Side chain swaps in a minibinder against RNA 2',3'-cyclic phosphodiesterase

The target is an RNA 2',3'-cyclic phosphodiesterase from Bacillota. Its site is a surface of strands and loops, where aromatic and other hydrophobic side chains lie among charged ones, many of them arginines.

Target sequence: MRLFIAIPVSPAVRAALLHTAAQMKRLGSGTFARPENLHLTLAFLGETERLAAARGALDRACEKAAPFSMAVGGLGRFGDLWWAGVEENARLEHLALEIQQTLREEGFAIERRPWKPHITLVRRWRGPDPDLCLPDTAMSVEWVSLLKSERVDGRLVYTELYRRPL

Starting binder, 73 residues: SLEEAIRRLEERKKILREKGDETHYQAAEDFAHYAKTEAGEDGKESGMTEEEREELEKEVEEFIKYLDKFINQ

A model of the two together, with the target as the first chain:
């Protein structure tokens, strides 16, 4: 199984991102993330069958966490991959670092460097750079998901194997 | 091959970490996860056509070219 830990976006954030994606589709083309796949990745576990260890690490990392607000907004890119940003958030960064640390303690090969939060909107963008405003949309982070990433019938599918409330 | 392209992307990921390029390291990590998911596990059927594999290979190579701009600076 290819596992990762992520925050799925709220319905309000999803609506804002889909509105921006619709505007982008009028300007160019690419492989757009499916609405149900919109997420903020916190950690990649790689190929593993160690589900119980991943759940245990997530439980430990979140034991003293509480729900918090984050703001999704701004449009950025890595080459022809375009993404929505996340406003700087110390609680989000702390949660991500704790998750990564507990995964390392369980023997997962997690890199020890800080990460830059982003939500992938489209890959292989072809067209003019979108000169679009993506205003900040707040959401509450109420849980984190442990997800399996797989290709099913030609589609990228993320299956939630576990969810840990904050 | 797609697998060879993914291996080269992992090499760029390592270089970006060593240089302290956090932004492009995370971009490379995200892209490598995506590409490995599409390619599938060793010994498991991915369900990709040969055309889909060639297109993904091209996508990985183009992303490597993008990363190389920051590695070679």
């Amino acid at each position: 199984m290819r596992l990762f830990i992520a925050i799925p976006v709220s319905p309000a954030v999803r609506a804002a991102l889909l509105h921006t994606a619709a505007q982008m589709k009028r300007l160019g083309s690419g492989t757009f993330a499916r609405p149900e796949n919109l997420h903020l990745t916190l950690a990649f576990l790689g190929e593993t069958e160690r589900l119980a260890a991943a759940r245990g690490a997530l439980d430990r990392a979140c034991e003293k966490a509480a729900p918090f607000s984050m703001a999704v907004g701004g449009l950025g890119r890595f080459g022809d991959l375009w993404w929505a940003g996340v406003e700087e958030n110390a609680r989000l960064e702390h949660l991500a670092l704790e998750i990564q640390q507990t995964l390392r303690e369980e023997g997962f090969a997690i890199e020890r460097r800080p990460w830059k939060p982003h939500i992938t909107l489209v890959r292989r963008w072809r067209g003019p750079d979108p000169d679009l405003c993506l205003p900040d949309t707040a959401m509450s982070v109420e849980w984190v998901s442990l997800l399996k990433s797989e290709r099913v019938d030609g589609r990228l599918v993320y299956t939630e194997l576990y969810r840990r409330p904050l | 091959s797609l697998e060879e392209a993914i291996r080269r992307l992992e090499e760029r990921k390592k270089i970006l970490r060593e240089k302290g390029d956090e932004t492009h390291y995370q971009a490379a990590e995200d892209f490598a996860h995506y590409a490995k998911t599409e390619a599938g596990e060793d010994g498991k059927e991915s369900g990709m056509t040969e055309e889909e594999r060639e297109e993904l290979e091209k996508e990985v190579e183009e992303f490597i070219k993008y990363l190389d701009k920051f590695i070679n600076q």

The binder's second helix lies across the site, passing target F78, F44 and L156. The following loop and third helix reach target R151, R124 and R126, while the first helix meets target E111.

Each variant makes one or more swaps in the binder and is compared with the running best from which it is made. Swaps carry forward only when a variant takes the lead. All structures and outcomes here come from computation, and none is a laboratory measurement.

Q: What does E to W at position 29, in the second helix, do?

A: Predicted binding is about unchanged. Binder E29 rests against target F44, whereas W29 lies against target T41 and R113. Elsewhere the binder gains backbone hydrogen bonds and gives up some packing, so the changes may cancel. The starting design remains the running best.

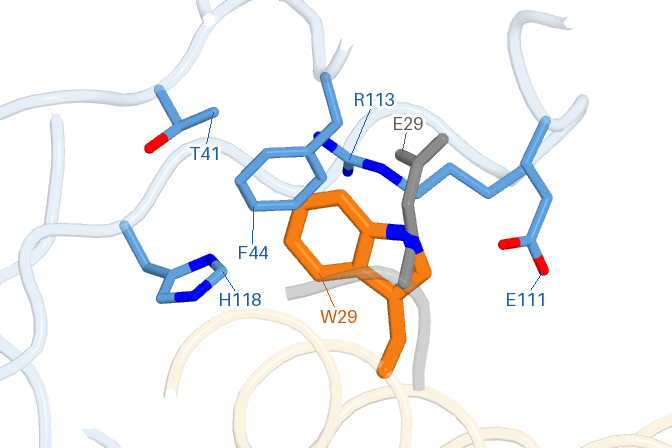
E to W at position 29, with the old side chain in gray, the new one in orange, and target residues, including T41, F44 and R113, in blue. Each close-up shows one of several predicted models, with close polar atoms joined by dashes; the discussion ignores those that don't recur across predictions.

Q: How does K to Y at position 58, in the third helix, fare?

A: It is predicted to bind worse. Binder K58 has no steady contact with the target, and the variant cannot be placed reliably, so the contacts do not explain the loss. K58 stays.

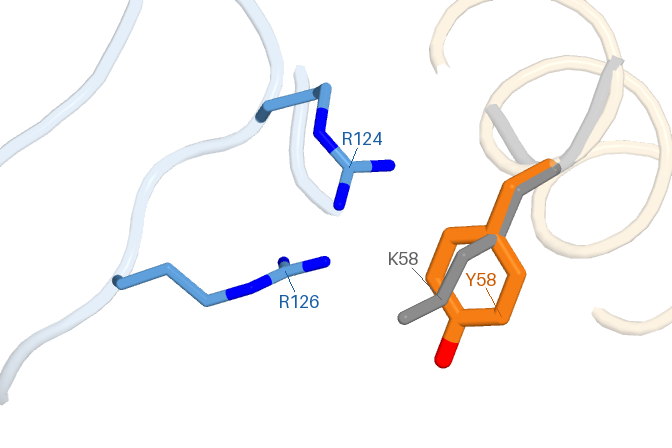
K to Y at position 58, overlaid on the earlier pose near target R124 and R126.

Q: What about E to Y at position 29 with D to W at position 30, both in the second helix?

A: The pair is disfavored by the calculation. Both original acids touch target F44, and binder D30 forms a salt bridge with target R123. With the aromatic replacements, the binder's placement becomes uncertain. Crowding or lost charge could be responsible, but neither swap can be singled out.

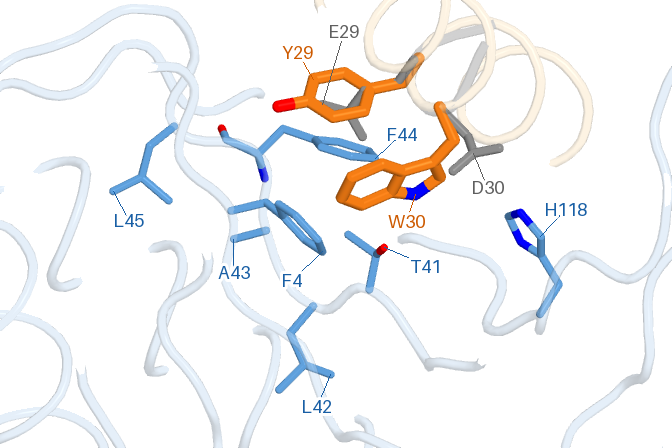
E to Y at position 29 and D to W at position 30, overlaid on the earlier pose near target F4, T41, F44 and H118.

Q: What follows from F to Y at position 31, in the second helix?

A: Predicted binding is improved. Binder F31 only grazes target R123, while Y31 packs against target L81. Tyrosine keeps the ring and adds a hydroxyl, whose reach and polarity may suit a spot bordered by a leucine and an arginine. This variant becomes the running best, and Y31 carries forward.

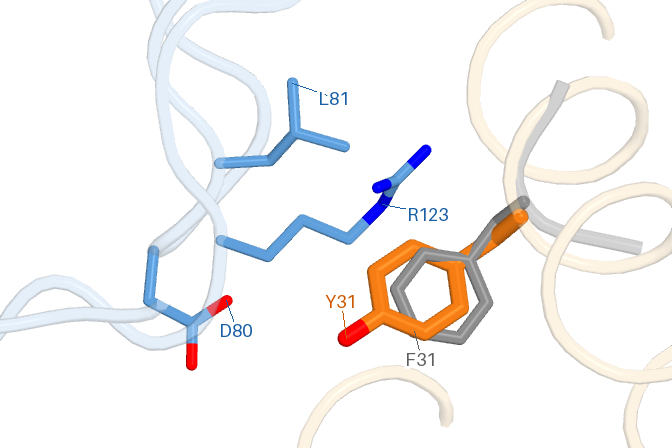
F to Y at position 31, beside target D80, L81 and R123.

Q: How do K to R at position 36, in the second helix, and E to D at position 41, in the following loop, fare together?

A: They are predicted to impair binding. Either side chain at binder position 36 lies against target R2, placing positive charges close together. Binder E41 touches target E47 despite their like charges, but the shorter D41 holds no steady contact. Binder Y25 also loses its packing against target R113. Lost packing may account for the result, and neither swap is kept.

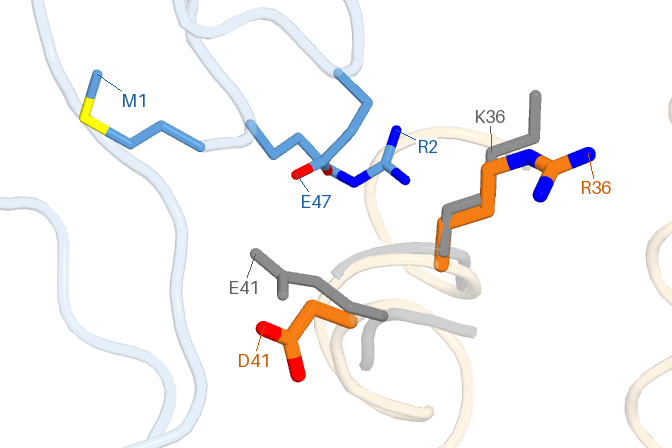
K to R at position 36 and E to D at position 41, with target M1, R2 and E47.

Q: What happens with M to R at loop position 48 and E to Y at position 59, in the third helix?

A: Predicted binding is greatly reduced. Binder M48 lies along target R151 and binder E59 along target R124, and the variant has no dependable arrangement on the target. Adding a positive charge beside one arginine and removing an acid beside another could both hurt.

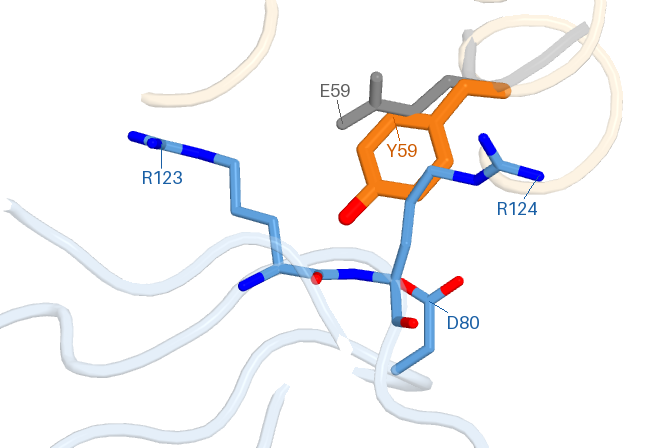
E to Y at position 59, overlaid on the earlier pose near target D80, R123 and R124.

Q: What about E to Y at position 52 with E to L at position 62, both in the third helix?

A: This variant is predicted to bind far worse. Binder E52 forms a salt bridge with target R151, and binder E62 forms one with target R126, although it also sits near the target's acidic D80. Neither replacement can pair with a charge in this way, which may be why no clear binding mode emerges. The share of each swap is unknown.

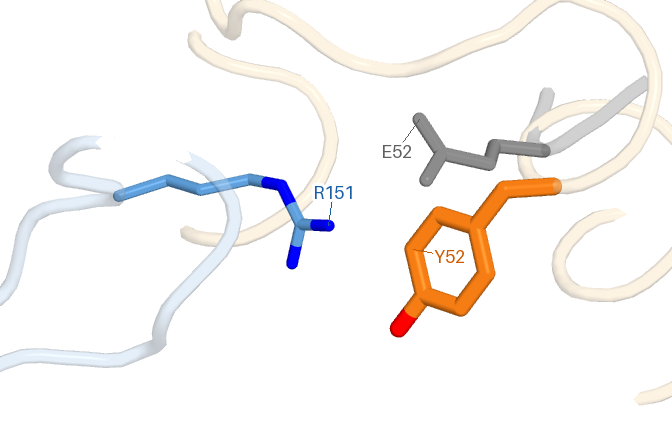
E to Y at position 52, beside target R151.

Q: What does E to I at position 29 do?

A: Predicted binding stays about level. In the running best, binder E29 touches target F44 and forms a salt bridge with target R113. I29 keeps the F44 contact and also meets target E111, while binder D30 takes up the bridge to R113 and binder K13 pairs with E111. These shifts may compensate for the missing acid. The running best keeps E29.

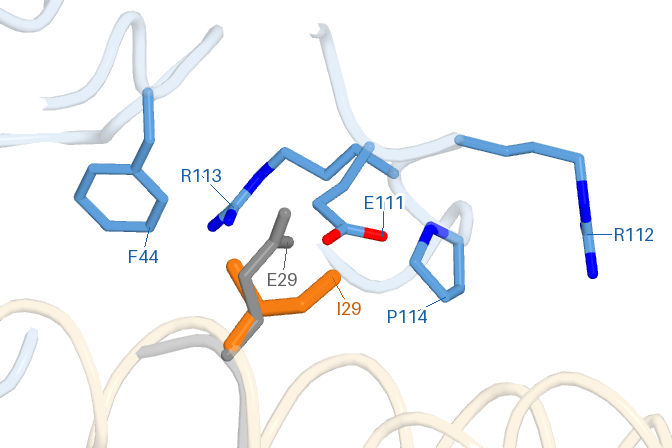
E to I at position 29, with target F44, E111 and R113.

Q: And E to F at position 29?

A: It is disfavored by the calculation. Phenylalanine cannot preserve the salt bridge to target R113, and the modelled complex is too uncertain to show whether the ring meets target F44. Since tryptophan and isoleucine are tolerated here, neither bulk nor loss of charge alone explains the result.

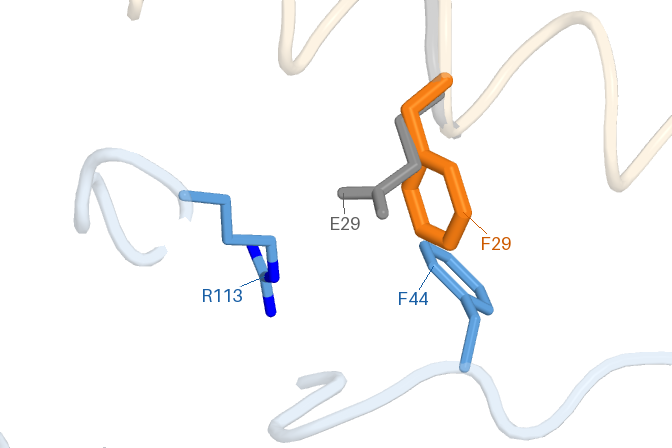
E to F at position 29, overlaid on the earlier pose near target F44 and R113.

Q: How does M to D at position 48 fare?

A: It is predicted to impair binding severely. Binder M48 packs against target R151, and with aspartate the binder finds no settled position. An acid might seem a natural partner for arginine, but both variants with a charge here fare badly. This suggests that methionine's long, nonpolar side chain is what suits the spot.

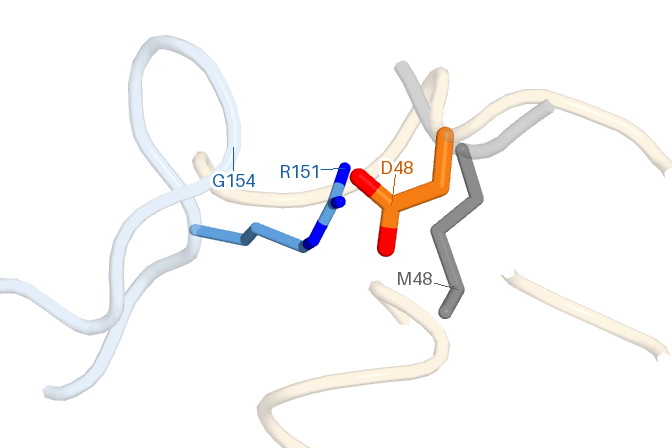
M to D at position 48, overlaid on the earlier pose near target R151 and G154.

Q: What follows from E to S at position 38, in the second helix?

A: Predicted binding is sharply reduced. Binder E38 both packs against target R151 and forms a salt bridge with it. Serine is short and uncharged, so it probably supplies neither interaction, though the variant's pose is too doubtful to confirm that.

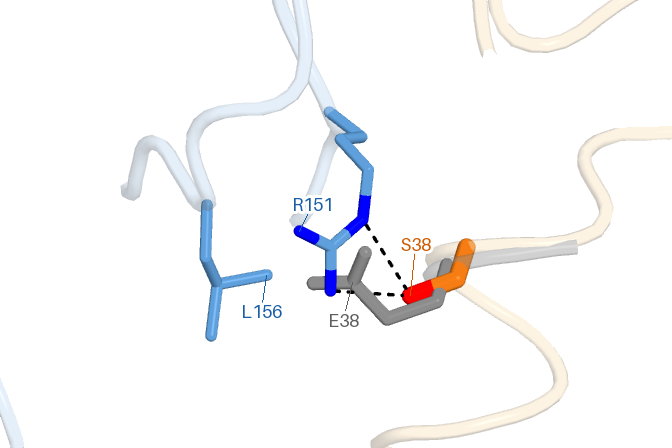
E to S at position 38, beside target R151 and L156.

Q: What happens with E to K at position 29?

A: The variant is predicted to bind far worse. Binder E29 lies against target F44 and pairs with target R113, while K29 yields no trustworthy complex. Repulsion from R113 is a plausible reason why reversing the charge costs more than any of the single neutral swaps here.

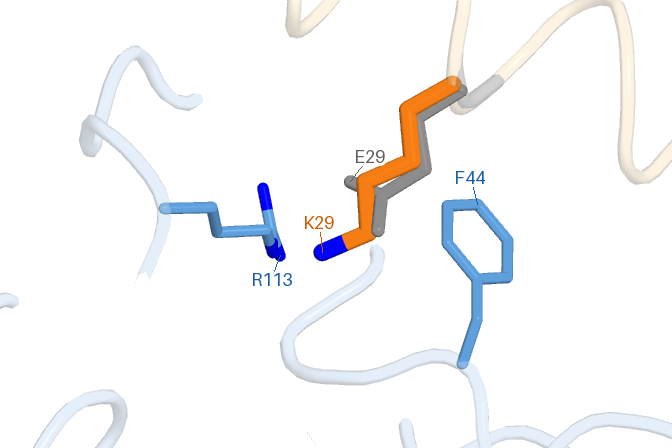
E to K at position 29, overlaid on the earlier pose near target F44 and R113.

Q: What about T to N at position 37, in the second helix, with S to Y at loop position 46?

A: The pair is strongly disfavored by the calculation. Binder T37 nestles against target S149, E150 and L156, while binder S46 just brushes target R151. The variant's placement is unresolved. Asparagine may fit less neatly than threonine, or tyrosine may crowd the loop, but the effects cannot be separated.

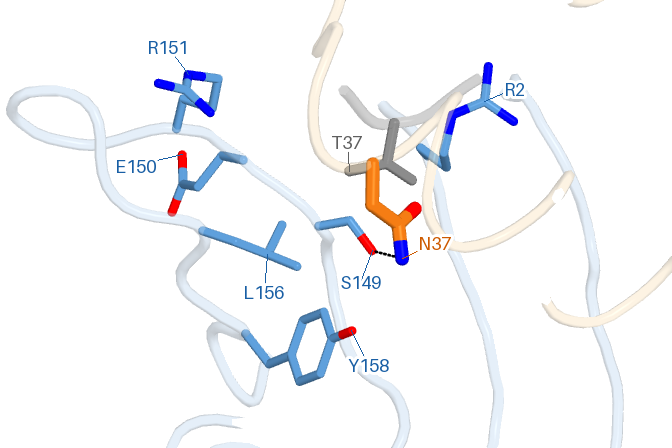
T to N at position 37, with target S149, E150, R151 and L156.

Q: What does F to M at position 63, in the third helix, do?

A: Predicted binding is essentially unchanged. Binder F63 packs against target F78, which M63 hardly reaches. Close ring packing at this position therefore seems dispensable, at least when the replacement is hydrophobic. The running best retains F63.

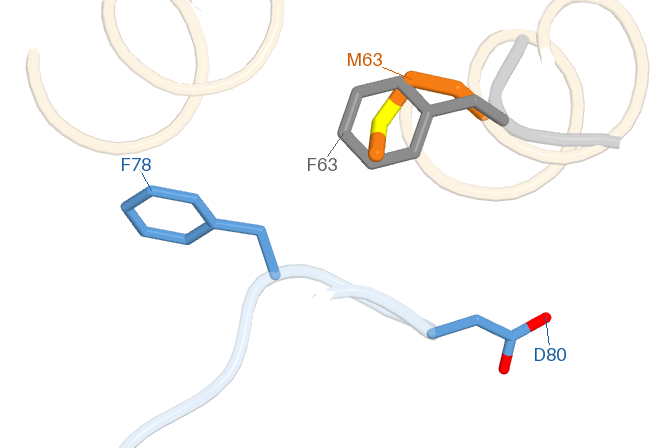
F to M at position 63, beside target F78 and D80.

Q: And Y to M at position 66, further along that helix?

A: It is predicted to bind worse. Binder Y66 lies against target F78 and G79 and forms a hydrogen bond with the G79 backbone. M66, lacking both ring and hydroxyl, keeps only the packing against G79. Binder Q26 also loses its contacts with target K116 and H118, so the cost may not be wholly local. Y66 stays.

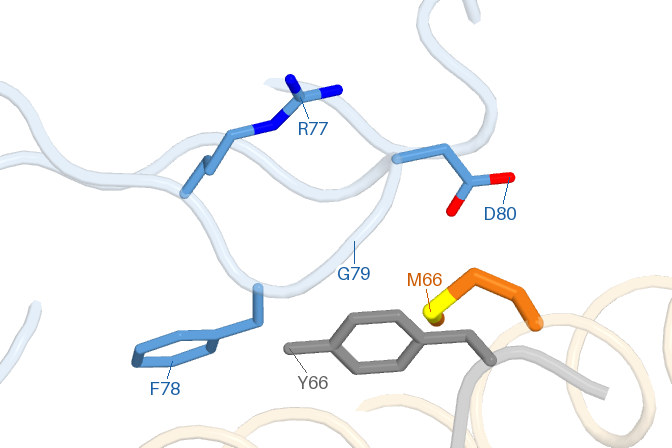
Y to M at position 66, with target R77, F78, G79 and D80.

Q: How does D to Y at position 30 fare?

A: Predicted binding is greatly reduced. In the running best, binder D30 touches target F44 and forms hydrogen bonds with target H118 and T120. The tyrosine variant has no convincing placement. As may also be true of tryptophan in the earlier paired swap, a large ring seems a poor fit among these polar partners.

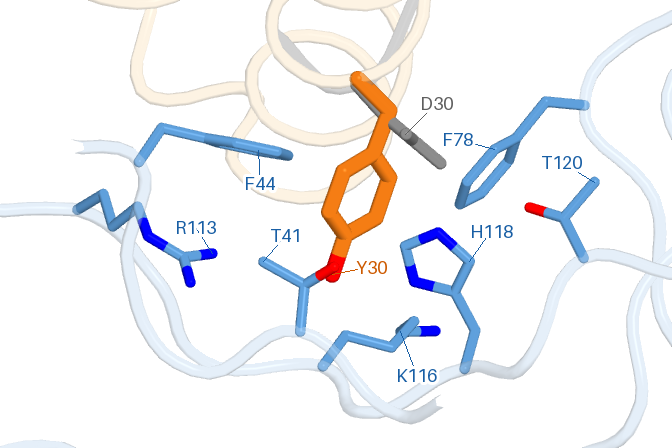
D to Y at position 30, overlaid on the earlier pose near target F44, H118 and T120.

Q: How does D to E at position 30 fare?

A: It is predicted to bind far better. Like D30, binder E30 touches target F44 and forms hydrogen bonds with target H118 and T120, so the partners alone do not explain the gain. Glutamate keeps the charge and is one carbon longer, which may let it reach them with better geometry. This variant becomes the running best, carrying E30 and Y31.

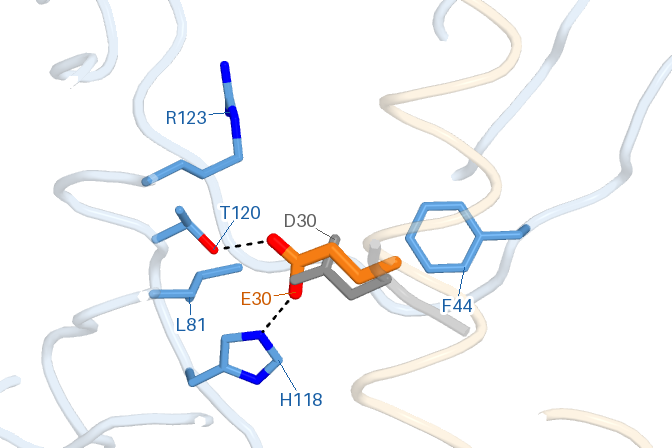
D to E at position 30, with target F44, H118, T120 and R123.

Q: What happens with E to Y at position 22 and Y to S at position 25, early in the second helix?

A: The pair is predicted to improve binding. Binder E22 touches target P114, while Y22 spans target R113 and P114. Binder Y25 has no steady contact in the running best, and S25 only skims target E111 and R113. Binder Q26 gains packing against target R113 and W115 but loses a hydrogen bond to target H118. The helix may sit more snugly against this target loop, though neither swap can take the credit alone. Both join the running best.

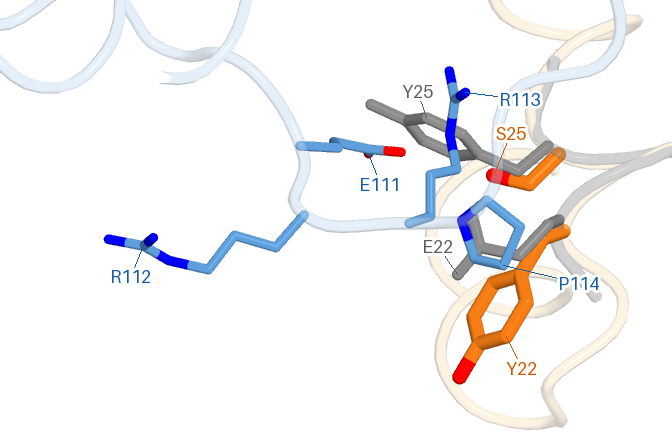
E to Y at position 22 and Y to S at position 25, with target E111, R113 and P114.

Q: What does T to L at position 37 do?

A: It is predicted to bind far worse. Binder L37 keeps threonine's packing against target S149, E150 and L156 and also reaches target R2, but it loses the hydrogen bond to S149. Binder E30 also loses a salt bridge to target R123, and binder Y31 its contact with target L81. The missing hydroxyl and added bulk may shift the helix, and the swap is dropped.

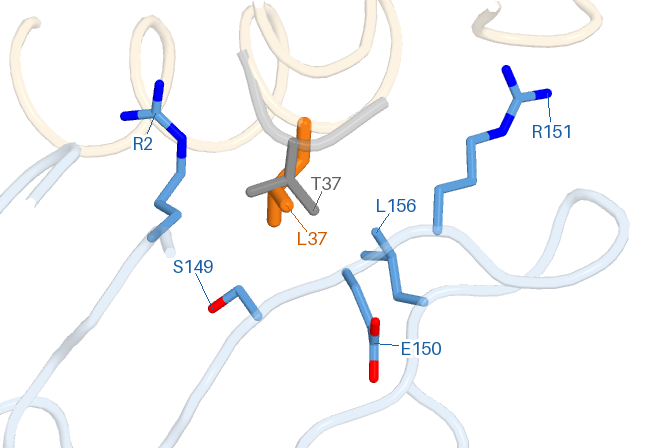
T to L at position 37, with target R2, S149, E150 and L156.

The best design overall carries E to Y at position 22, Y to S at position 25, D to E at position 30 and F to Y at position 31. It is predicted to bind far better than the start, and its interface is modelled with confidence.

Its sequence: SLEEAIRRLEERKKILREKGDYTHSQAAEEYAHYAKTEAGEDGKESGMTEEEREELEKEVEEFIKYLDKFINQ

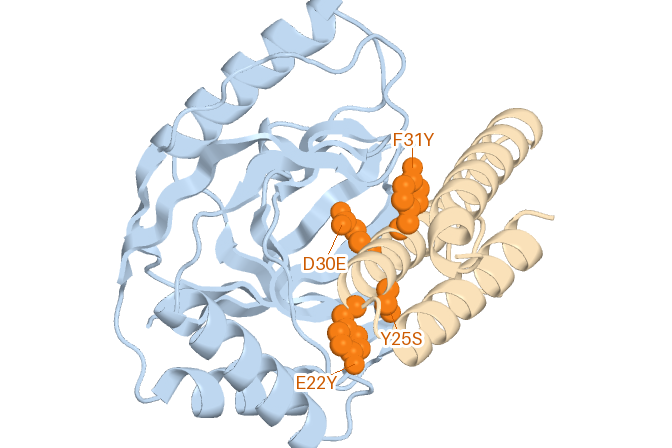
The whole final complex, with the target in pale blue, the binder in pale orange, and side chains that differ from the start as orange spheres.

Against this target, the predictions favor an interface carried by the binder's second helix. Position 30 does best with glutamate, whose long acidic side chain meets target F44, H118, T120 and R123. Tyrosine is favored at position 31, against target L81, and threonine at position 37, where a small side chain with a hydroxyl can bond to target S149. Binder Y22 and S25 are favored as a pair beside target R113 and P114.

Around that center, the predictions favor acids facing the target's arginines. Target R151 is met by binder E38 and E52, together with the nonpolar M48, while binder E59 and E62 face the patch formed by target R124 and R126. The evidence for E38 and M48 includes single swaps, whereas that for E52, E59 and E62 rests on pairs. Position 66 favors tyrosine, which offers a ring to target F78 and a hydrogen bond to the backbone of target G79.

There is some freedom at binder position 63, which accepts methionine, and at position 29, which accepts tryptophan or isoleucine. The predictions argue against lysine or phenylalanine at 29, large rings at 30, leucine at 37, a charge at 48, tyrosine at 58, and stripping away the acids that face target R151.